Researcher: The target is a STAS-like domain-containing protein from Xanthomonadaceae: MNDQVAEADMPREFVYSVAKSYTRFPGGRRRKHGEHSGEEFRESVVLPLLAQYDLITFDLTGSAGYSSGFLDEAFGELGSILGFKEARRRIKIVADDDPDAVETAWQRIRDAASEKRGH

The starting nanobody, numbered sequentially along its chain, is: QVQLQESGGGLVQAGGSLRLSCAASRSIFSNYVMNWYRQPPGMQRELVATILTIGNTLYADSVKGRFTISRDRARNTVYLQMNSLKPEDTGVYYCNAVLVRARSIRGETYWGQGTQVTVSS

Co-folded model of the target and the binder:
Amino acid sequence: MNDQVAEADMPREFVYSVAKSYTRFPGGRRRKHGEHSGEEFRESVVLPLLAQYDLITFDLTGSAGYSSGFLDEAFGELGSILGFKEARRRIKIVADDDPDAVETAWQRIRDAASEKRGH
Amino acid sequence: QVQLQESGGGLVQAGGSLRLSCAASRSIFSNYVMNWYRQPPGMQRELVATILTIGNTLYADSVKGRFTISRDRARNTVYLQMNSLKPEDTGVYYCNAVLVRARSIRGETYWGQGTQVTVSS
Repeated sequence: MNDQVAEADMPREFVYSVAKSYTRFPGGRRRKHGEHSGEEFRESVVLPLLAQYDLITFDLTGSAGYSSGFLDEAFGELGSILGFKEARRRIKIVADDDPDAVETAWQRIRDAASEKRGH
Repeated sequence: QVQLQESGGGLVQAGGSLRLSCAASRSIFSNYVMNWYRQPPGMQRELVATILTIGNTLYADSVKGRFTISRDRARNTVYLQMNSLKPEDTGVYYCNAVLVRARSIRGETYWGQGTQVTVSS
């Protein structure tokens, strides 16, 4: 059986709204801590979308707020998975009403990437 | 391994409707993102609709409001309800499954064989 990997001849981009498509009420860090965790979001939304699109914009606007644990688990772990340069190339993070969340997410990506040793 | 089989394609007049089905060889809904792609004549395959493992649905702008992706867990089947069809919707429609991975963007993908949809004006 020949399994085909999805390919793009031109950049594929998508804008994903957390408030509209996932929840207005993001939870904590991990699934065991409750609904709509950063772990769930990473595994069920972030990583699958990155497998299908060359660039994803995550729009954090309109949610009730984001804990540092949520942002670290949802986005920060991309630093260890992809490294900083690839994360910068593959995602954008915007939040019209919460610029501190954007900065926190990128700080966590940067921190996790500095701990990663390749691969 | 997941095997996917599409059905429900055919010839339909513009303004009409079709429902495509994608039967999976095993239970897929806890571990796979399911997609519908289409390939218009002479063009590249394009993503049309997605249903994530958490039930969240996403659509290409060209079909939003007209197409609906859904699933039936008991039948291991994903559907694409296509309403208000246009000649531009003509193409081969493929079901696609992507294995969700906890720490990778490299998900294994599986494709069906495709089902032809032809929308006459």

Modeller: All structures and outcomes here are predicted rather than measured, and real binding may differ.

Researcher: Is the mutant with A102Y, R103F and T109K a stronger binder, a weaker one, or unchanged?

Modeller: Much weaker, by prediction. In the parent, CDR3's Arg103 forms a salt bridge with target Glu77, hydrogen-bonds to Ser80 and rests against Ile81. Binder Ala102 only grazes the target, and Thr109 has no steady contact. The mutant cannot be placed confidently. Phenylalanine can make neither polar bond, so I suspect R103F, though it isn't tested alone.

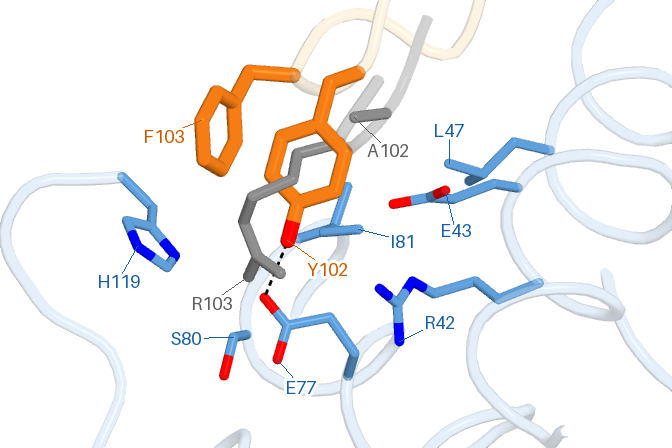
A102Y and R103F near target Arg42, Glu77, Ser80 and Ile81, with old side chains gray, new ones orange and target residues blue. Each close-up shows one of several predicted models, with close polar atoms joined by dashes; the text counts only contacts that most of the models share.

Researcher: Are I105V and T109E harmful or helpful to the complex?

Modeller: Very harmful in the model, leaving no reliable pose. CDR3's Ile105 lies against target Leu50 and Leu82, both helical residues. The shorter valine may span that hydrophobic patch poorly, although the added charge could also matter.

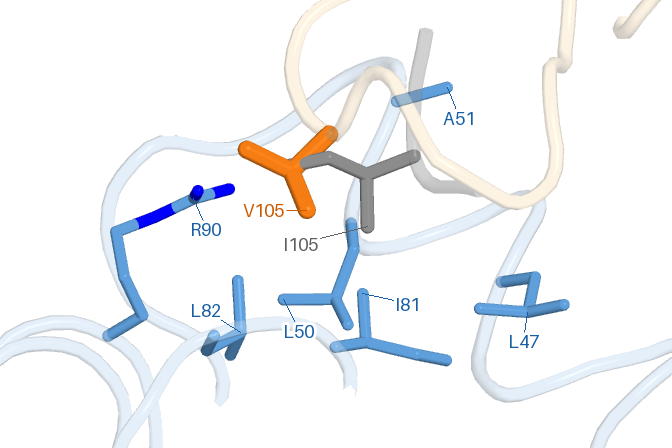
I105V beside target Leu50, Ala51 and Leu82.

Researcher: Do Y59F and R101W improve recognition of the target?

Modeller: No, predicted recognition worsens sharply, and the pose becomes uncertain. Binder Tyr59 only brushes target Phe14, as binder Arg101 does target Leu47. Such faint contacts don't explain the loss.

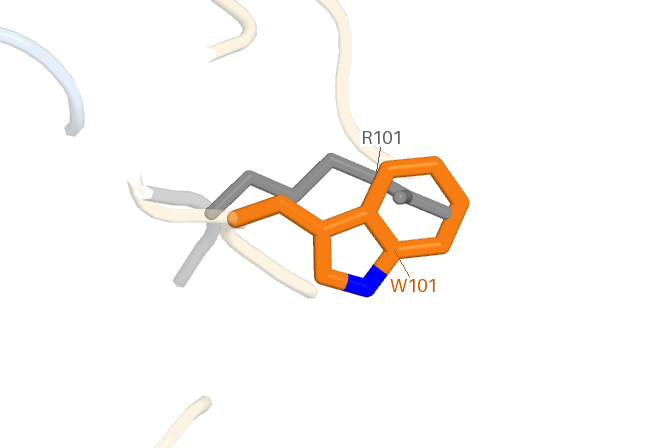
R101W, with no target residue near enough to draw.

Researcher: How would you sort N56L, R101L and R103L: stronger, weaker or no change?

Modeller: Far weaker, as computed, with no dependable placement. CDR2's Asn56 hydrogen-bonds to target Tyr16 and the backbone of Ser21. Leucine side chains can replace neither those bonds nor binder Arg103's salt bridge, a plausible double cost. Arg101 has little contact to lose.

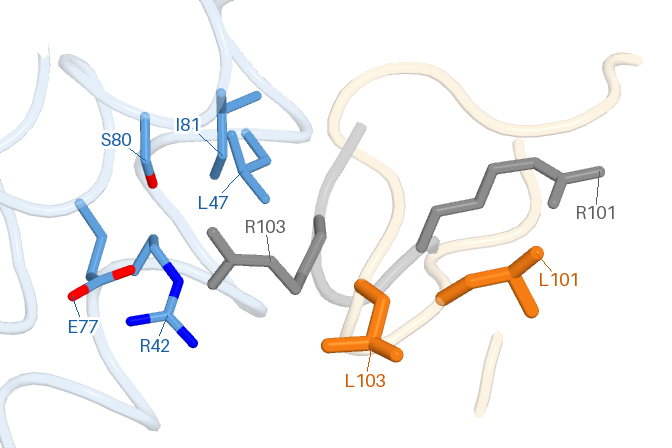
R103L and R101L overlaid on the parent's pose, near target Leu47, Glu77 and Ser80.

Researcher: Do L58E and Y110H help or harm?

Modeller: They are predicted to harm it badly, and no clear pose emerges. CDR2's Leu58 sits against Phe14 and Tyr16 on a target strand, where a carboxylate would probably shed water without compensation. Binder Tyr110 has no stable contact.

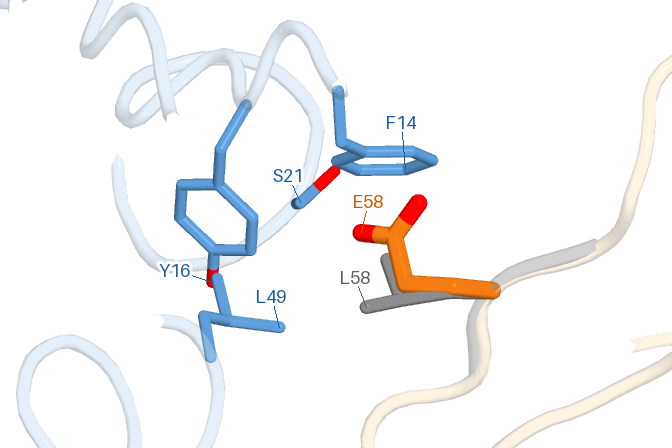
L58E overlaid on the parent's pose, near target Phe14 and Tyr16.

Researcher: Is recognition better with L58I, R101G and T109E?

Modeller: No, it is modelled as far worse, without a trustworthy pose. Isoleucine keeps binder position 58 hydrophobic, and the other two positions hardly engage the target. Glycine might loosen CDR3, but the contacts don't identify a cause.

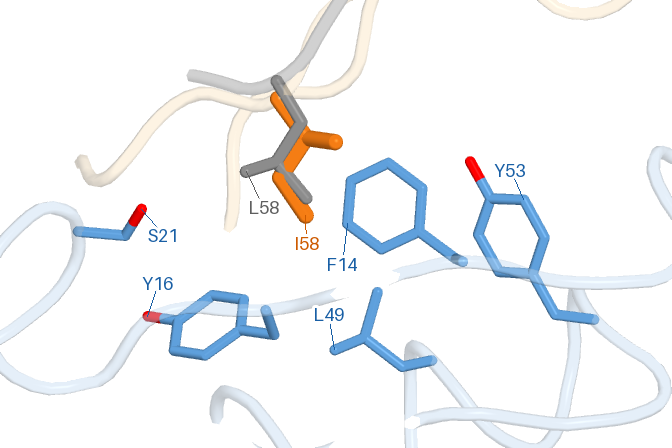
L58I near target Phe14, Tyr16 and Leu49.

Researcher: Stronger, weaker or unchanged with V33I, I105H and T109L?

Modeller: Expected binding is much weaker. CDR1's Val33 touches target Pro48, and isoleucine may crowd that spot. Histidine brings a polar ring where binder Ile105 meets target leucines. Either could explain why the mutant has no settled placement; the starting design remains the parent.

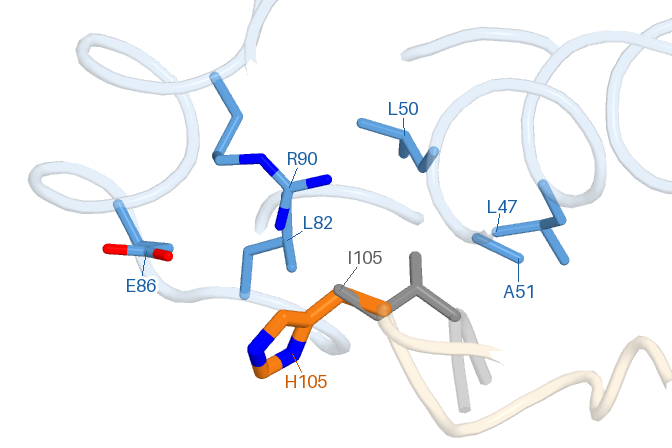
I105H near target Leu50, Leu82 and Glu86.

Researcher: Are V98L and S104R harmful or helpful?

Modeller: Helpful, the prediction says. CDR3's Val98 scarcely reaches target Gln52, whereas the longer leucine packs against it, and binder Ile105 gains contact with target Ala51. Position 104 only skims target Leu47 as either serine or arginine. Better packing is the likelier reason, though neither edit is isolated. Both carry forward in the new parent.

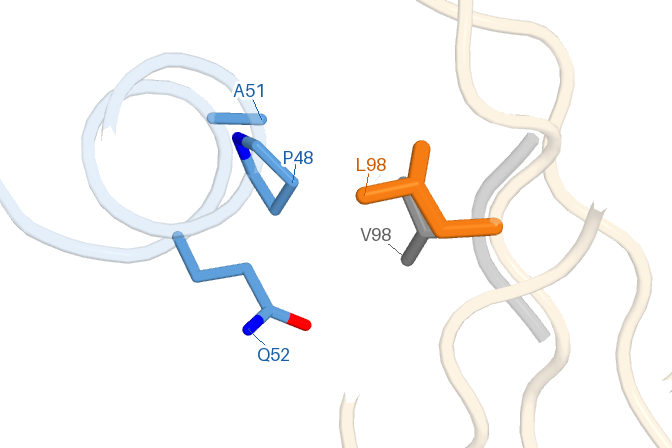
V98L beside target Pro48, Ala51 and Gln52.

Researcher: Do L52R, L58R and A102L give better recognition?

Modeller: No, computed recognition falls steeply, with no convincing pose. Binder Leu52 covers target Val45, and binder Leu58 covers Phe14 and Tyr16. Charged arginines probably suit these largely nonpolar surfaces poorly. Binder Ala102 is only marginally involved in the parent.

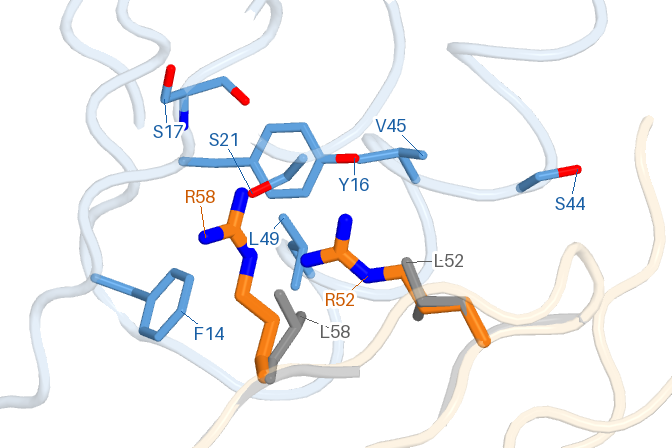
L52R and L58R overlaid on the parent's pose, near target Phe14, Tyr16 and Val45.

Researcher: Where do V33L and T53N fall: stronger, weaker or the same?

Modeller: Much weaker in prediction. Binder Leu33 keeps target Pro48 and adds Gln52, while Asn53 packs against target Ser44, which threonine only grazes. The pose shifts: binder Thr50 bonds to target Gln52 and binder Val100 gains packing, but Leu58 leaves target Tyr16. That loss may matter, yet with so many gains the contacts don't readily explain the drop.

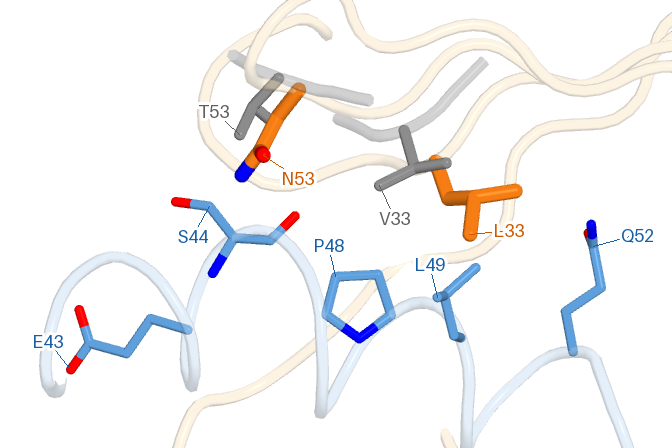
V33L and T53N near target Ser44, Pro48 and Gln52.

Researcher: Do N35Q and I105L hurt or help the complex?

Modeller: They hurt it greatly in the model, leaving its geometry uncertain. CDR1's Asn35 hydrogen-bonds to target Gln52, and binder Ile105 fits against target Leu50, Ala51 and Leu82. Both edits preserve chemistry, which suggests that length or branching matters at one site or both.

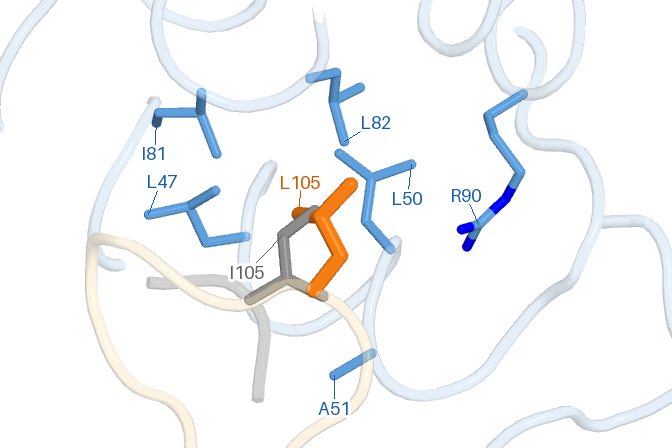
I105L near target Leu50, Ala51 and Leu82.

Researcher: Does recognition improve with T53P, L58I and E108D?

Modeller: Yes, predicted recognition improves, and this becomes the parent. CDR2's Thr53 only brushes target Ser44, but proline packs against target Pro48 and may stiffen the loop. Binder Ile58 keeps target Phe14 and loses Tyr16; position 108 has no steady contact either way.

The pose shifts, so binder Thr50 bonds to target Gln52, binder Leu52 moves from target Val45 to Leu49, and binder Ile54 picks up Val45. Framework Leu47 loses target Tyr53. L58I also appears in an earlier, much poorer mutant, so it doesn't guarantee a gain.

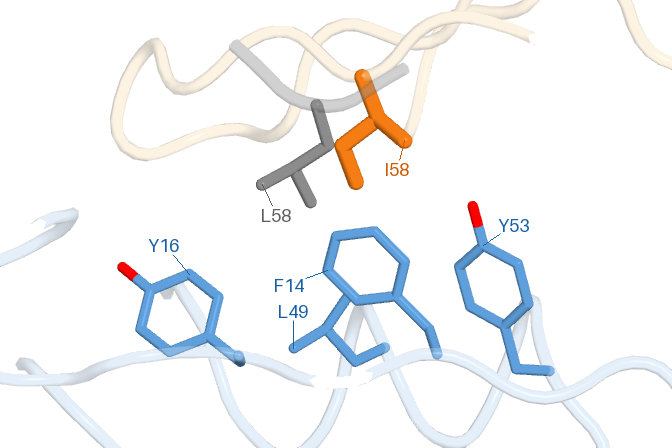
L58I among target Phe14, Tyr16, Leu49 and Tyr53.

Researcher: Which bin for L99D, V100L and I105T: stronger, weaker or unchanged?

Modeller: Far weaker, as modelled, with no secure pose. Binder Val100 rests on target Leu47 and Pro48, and Ile105 now meets target Leu50, Ala51, Ile81 and Leu82. Leucine may crowd the first patch, and small, polar threonine may underfill the second. Binder Leu99 has no lasting contact, though aspartate could disturb the loop.

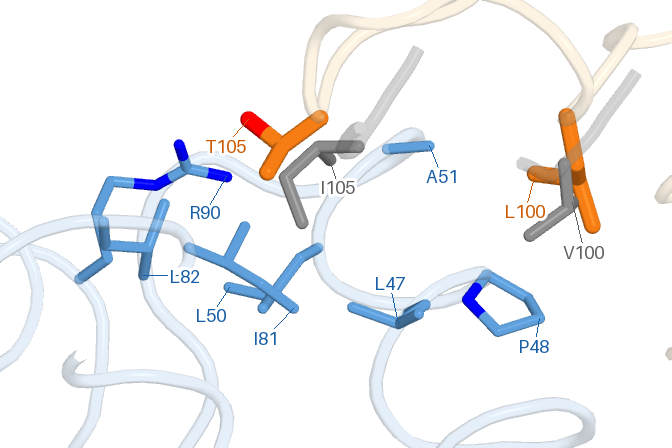
I105T and V100L near target Leu47, Pro48, Leu50 and Leu82.

Researcher: Are V33I and L52W helpful or harmful?

Modeller: Strongly harmful, by prediction, and the placement is unreliable. Binder Val33 and Leu52 touch neighbouring helix residues of the target, Pro48 and Leu49. Both edits add bulk where there may be little room.

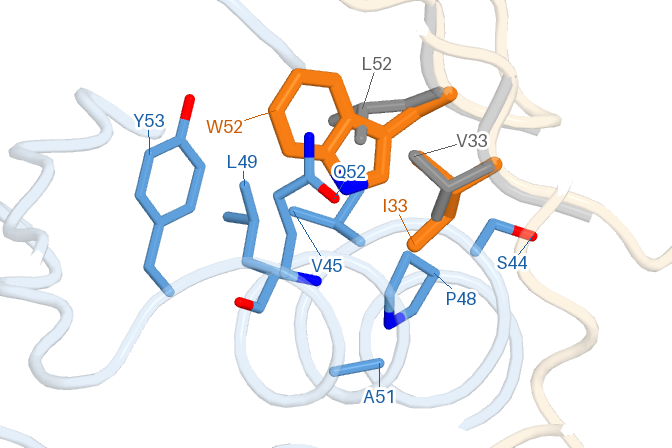
L52W and V33I overlaid on the parent's pose, near target Pro48 and Leu49.

Researcher: Is the target better recognised with T50A, I54L and N56Q?

Modeller: No, recognition is expected to be much worse. Alanine removes binder Thr50's hydrogen bond to target Gln52. Leu54 keeps target Glu40 and Ser44 but loses Tyr22 and Val45. Gln56 holds target Tyr16 but misses the Ser21 backbone. Any of these CDR2 losses could contribute.

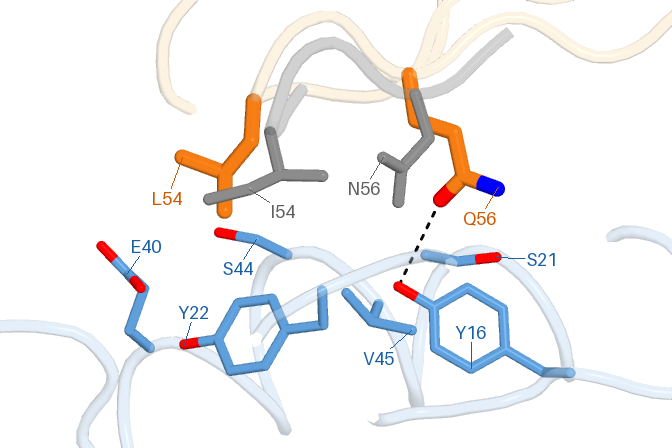
I54L and N56Q near target Tyr16, Ser21, Tyr22 and Val45.

Researcher: And N35D, L98Y and R103K: stronger, weaker or no change?

Modeller: Much weaker in the computation, with no well-defined pose. Aspartate lacks binder Asn35's donor group, which may matter for bonding to target Gln52. Tyrosine may overfill binder Leu98's place against target Ala51 and Gln52. Lysine keeps Arg103's charge, but may not reach target Glu77 and Ser80 together.

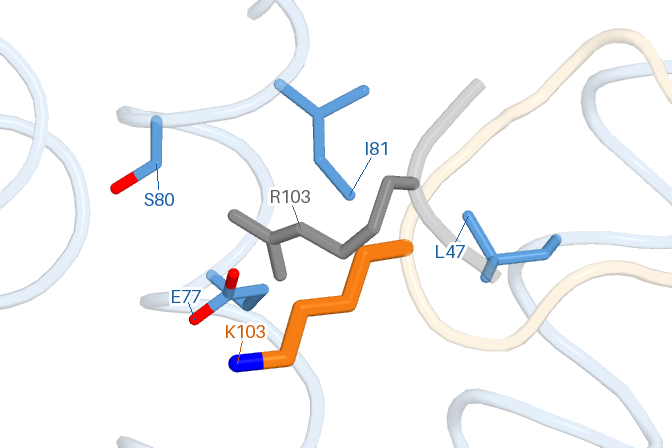
R103K near target Glu77, Ser80 and Ile81.

Researcher: Which design is best overall?

Modeller: The one carrying T53P, L58I, V98L, S104R and E108D, predicted to be far better than the start, with a confident interface: QVQLQESGGGLVQAGGSLRLSCAASRSIFSNYVMNWYRQPPGMQRELVATILPIGNTIYADSVKGRFTISRDRARNTVYLQMNSLKPEDTGVYYCNALLVRARRIRGDTYWGQGTQVTVSS

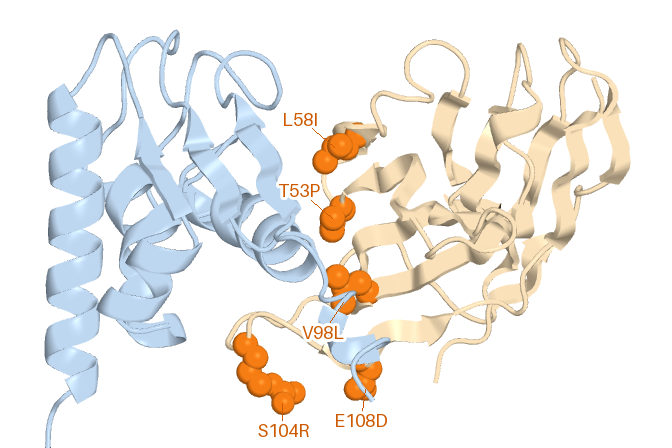
The whole final complex, target pale blue and binder pale orange, with side chains that differ from the start as orange spheres.

Researcher: What does this target want from a binder?

Modeller: The predictions favor closely fitted nonpolar side chains against its helices: binder Val33, Leu52, Pro53, Ile54, Leu98, Val100 and Ile105, with isoleucine or leucine at 58 against target Phe14. They also favor particular polar partners: binder Asn35 and Thr50 for target Gln52, Asn56 for target Tyr16 and Ser21, and Arg103 for target Glu77 and Ser80.

They argue against charge at binder 52 or 58, extra bulk at 33 or 52, and polarity at 105. Even conservative swaps at 35, 54, 56, 103 and 105 appear only in much poorer mutants. Since every mutant combines edits, these preferences for individual positions remain inferences.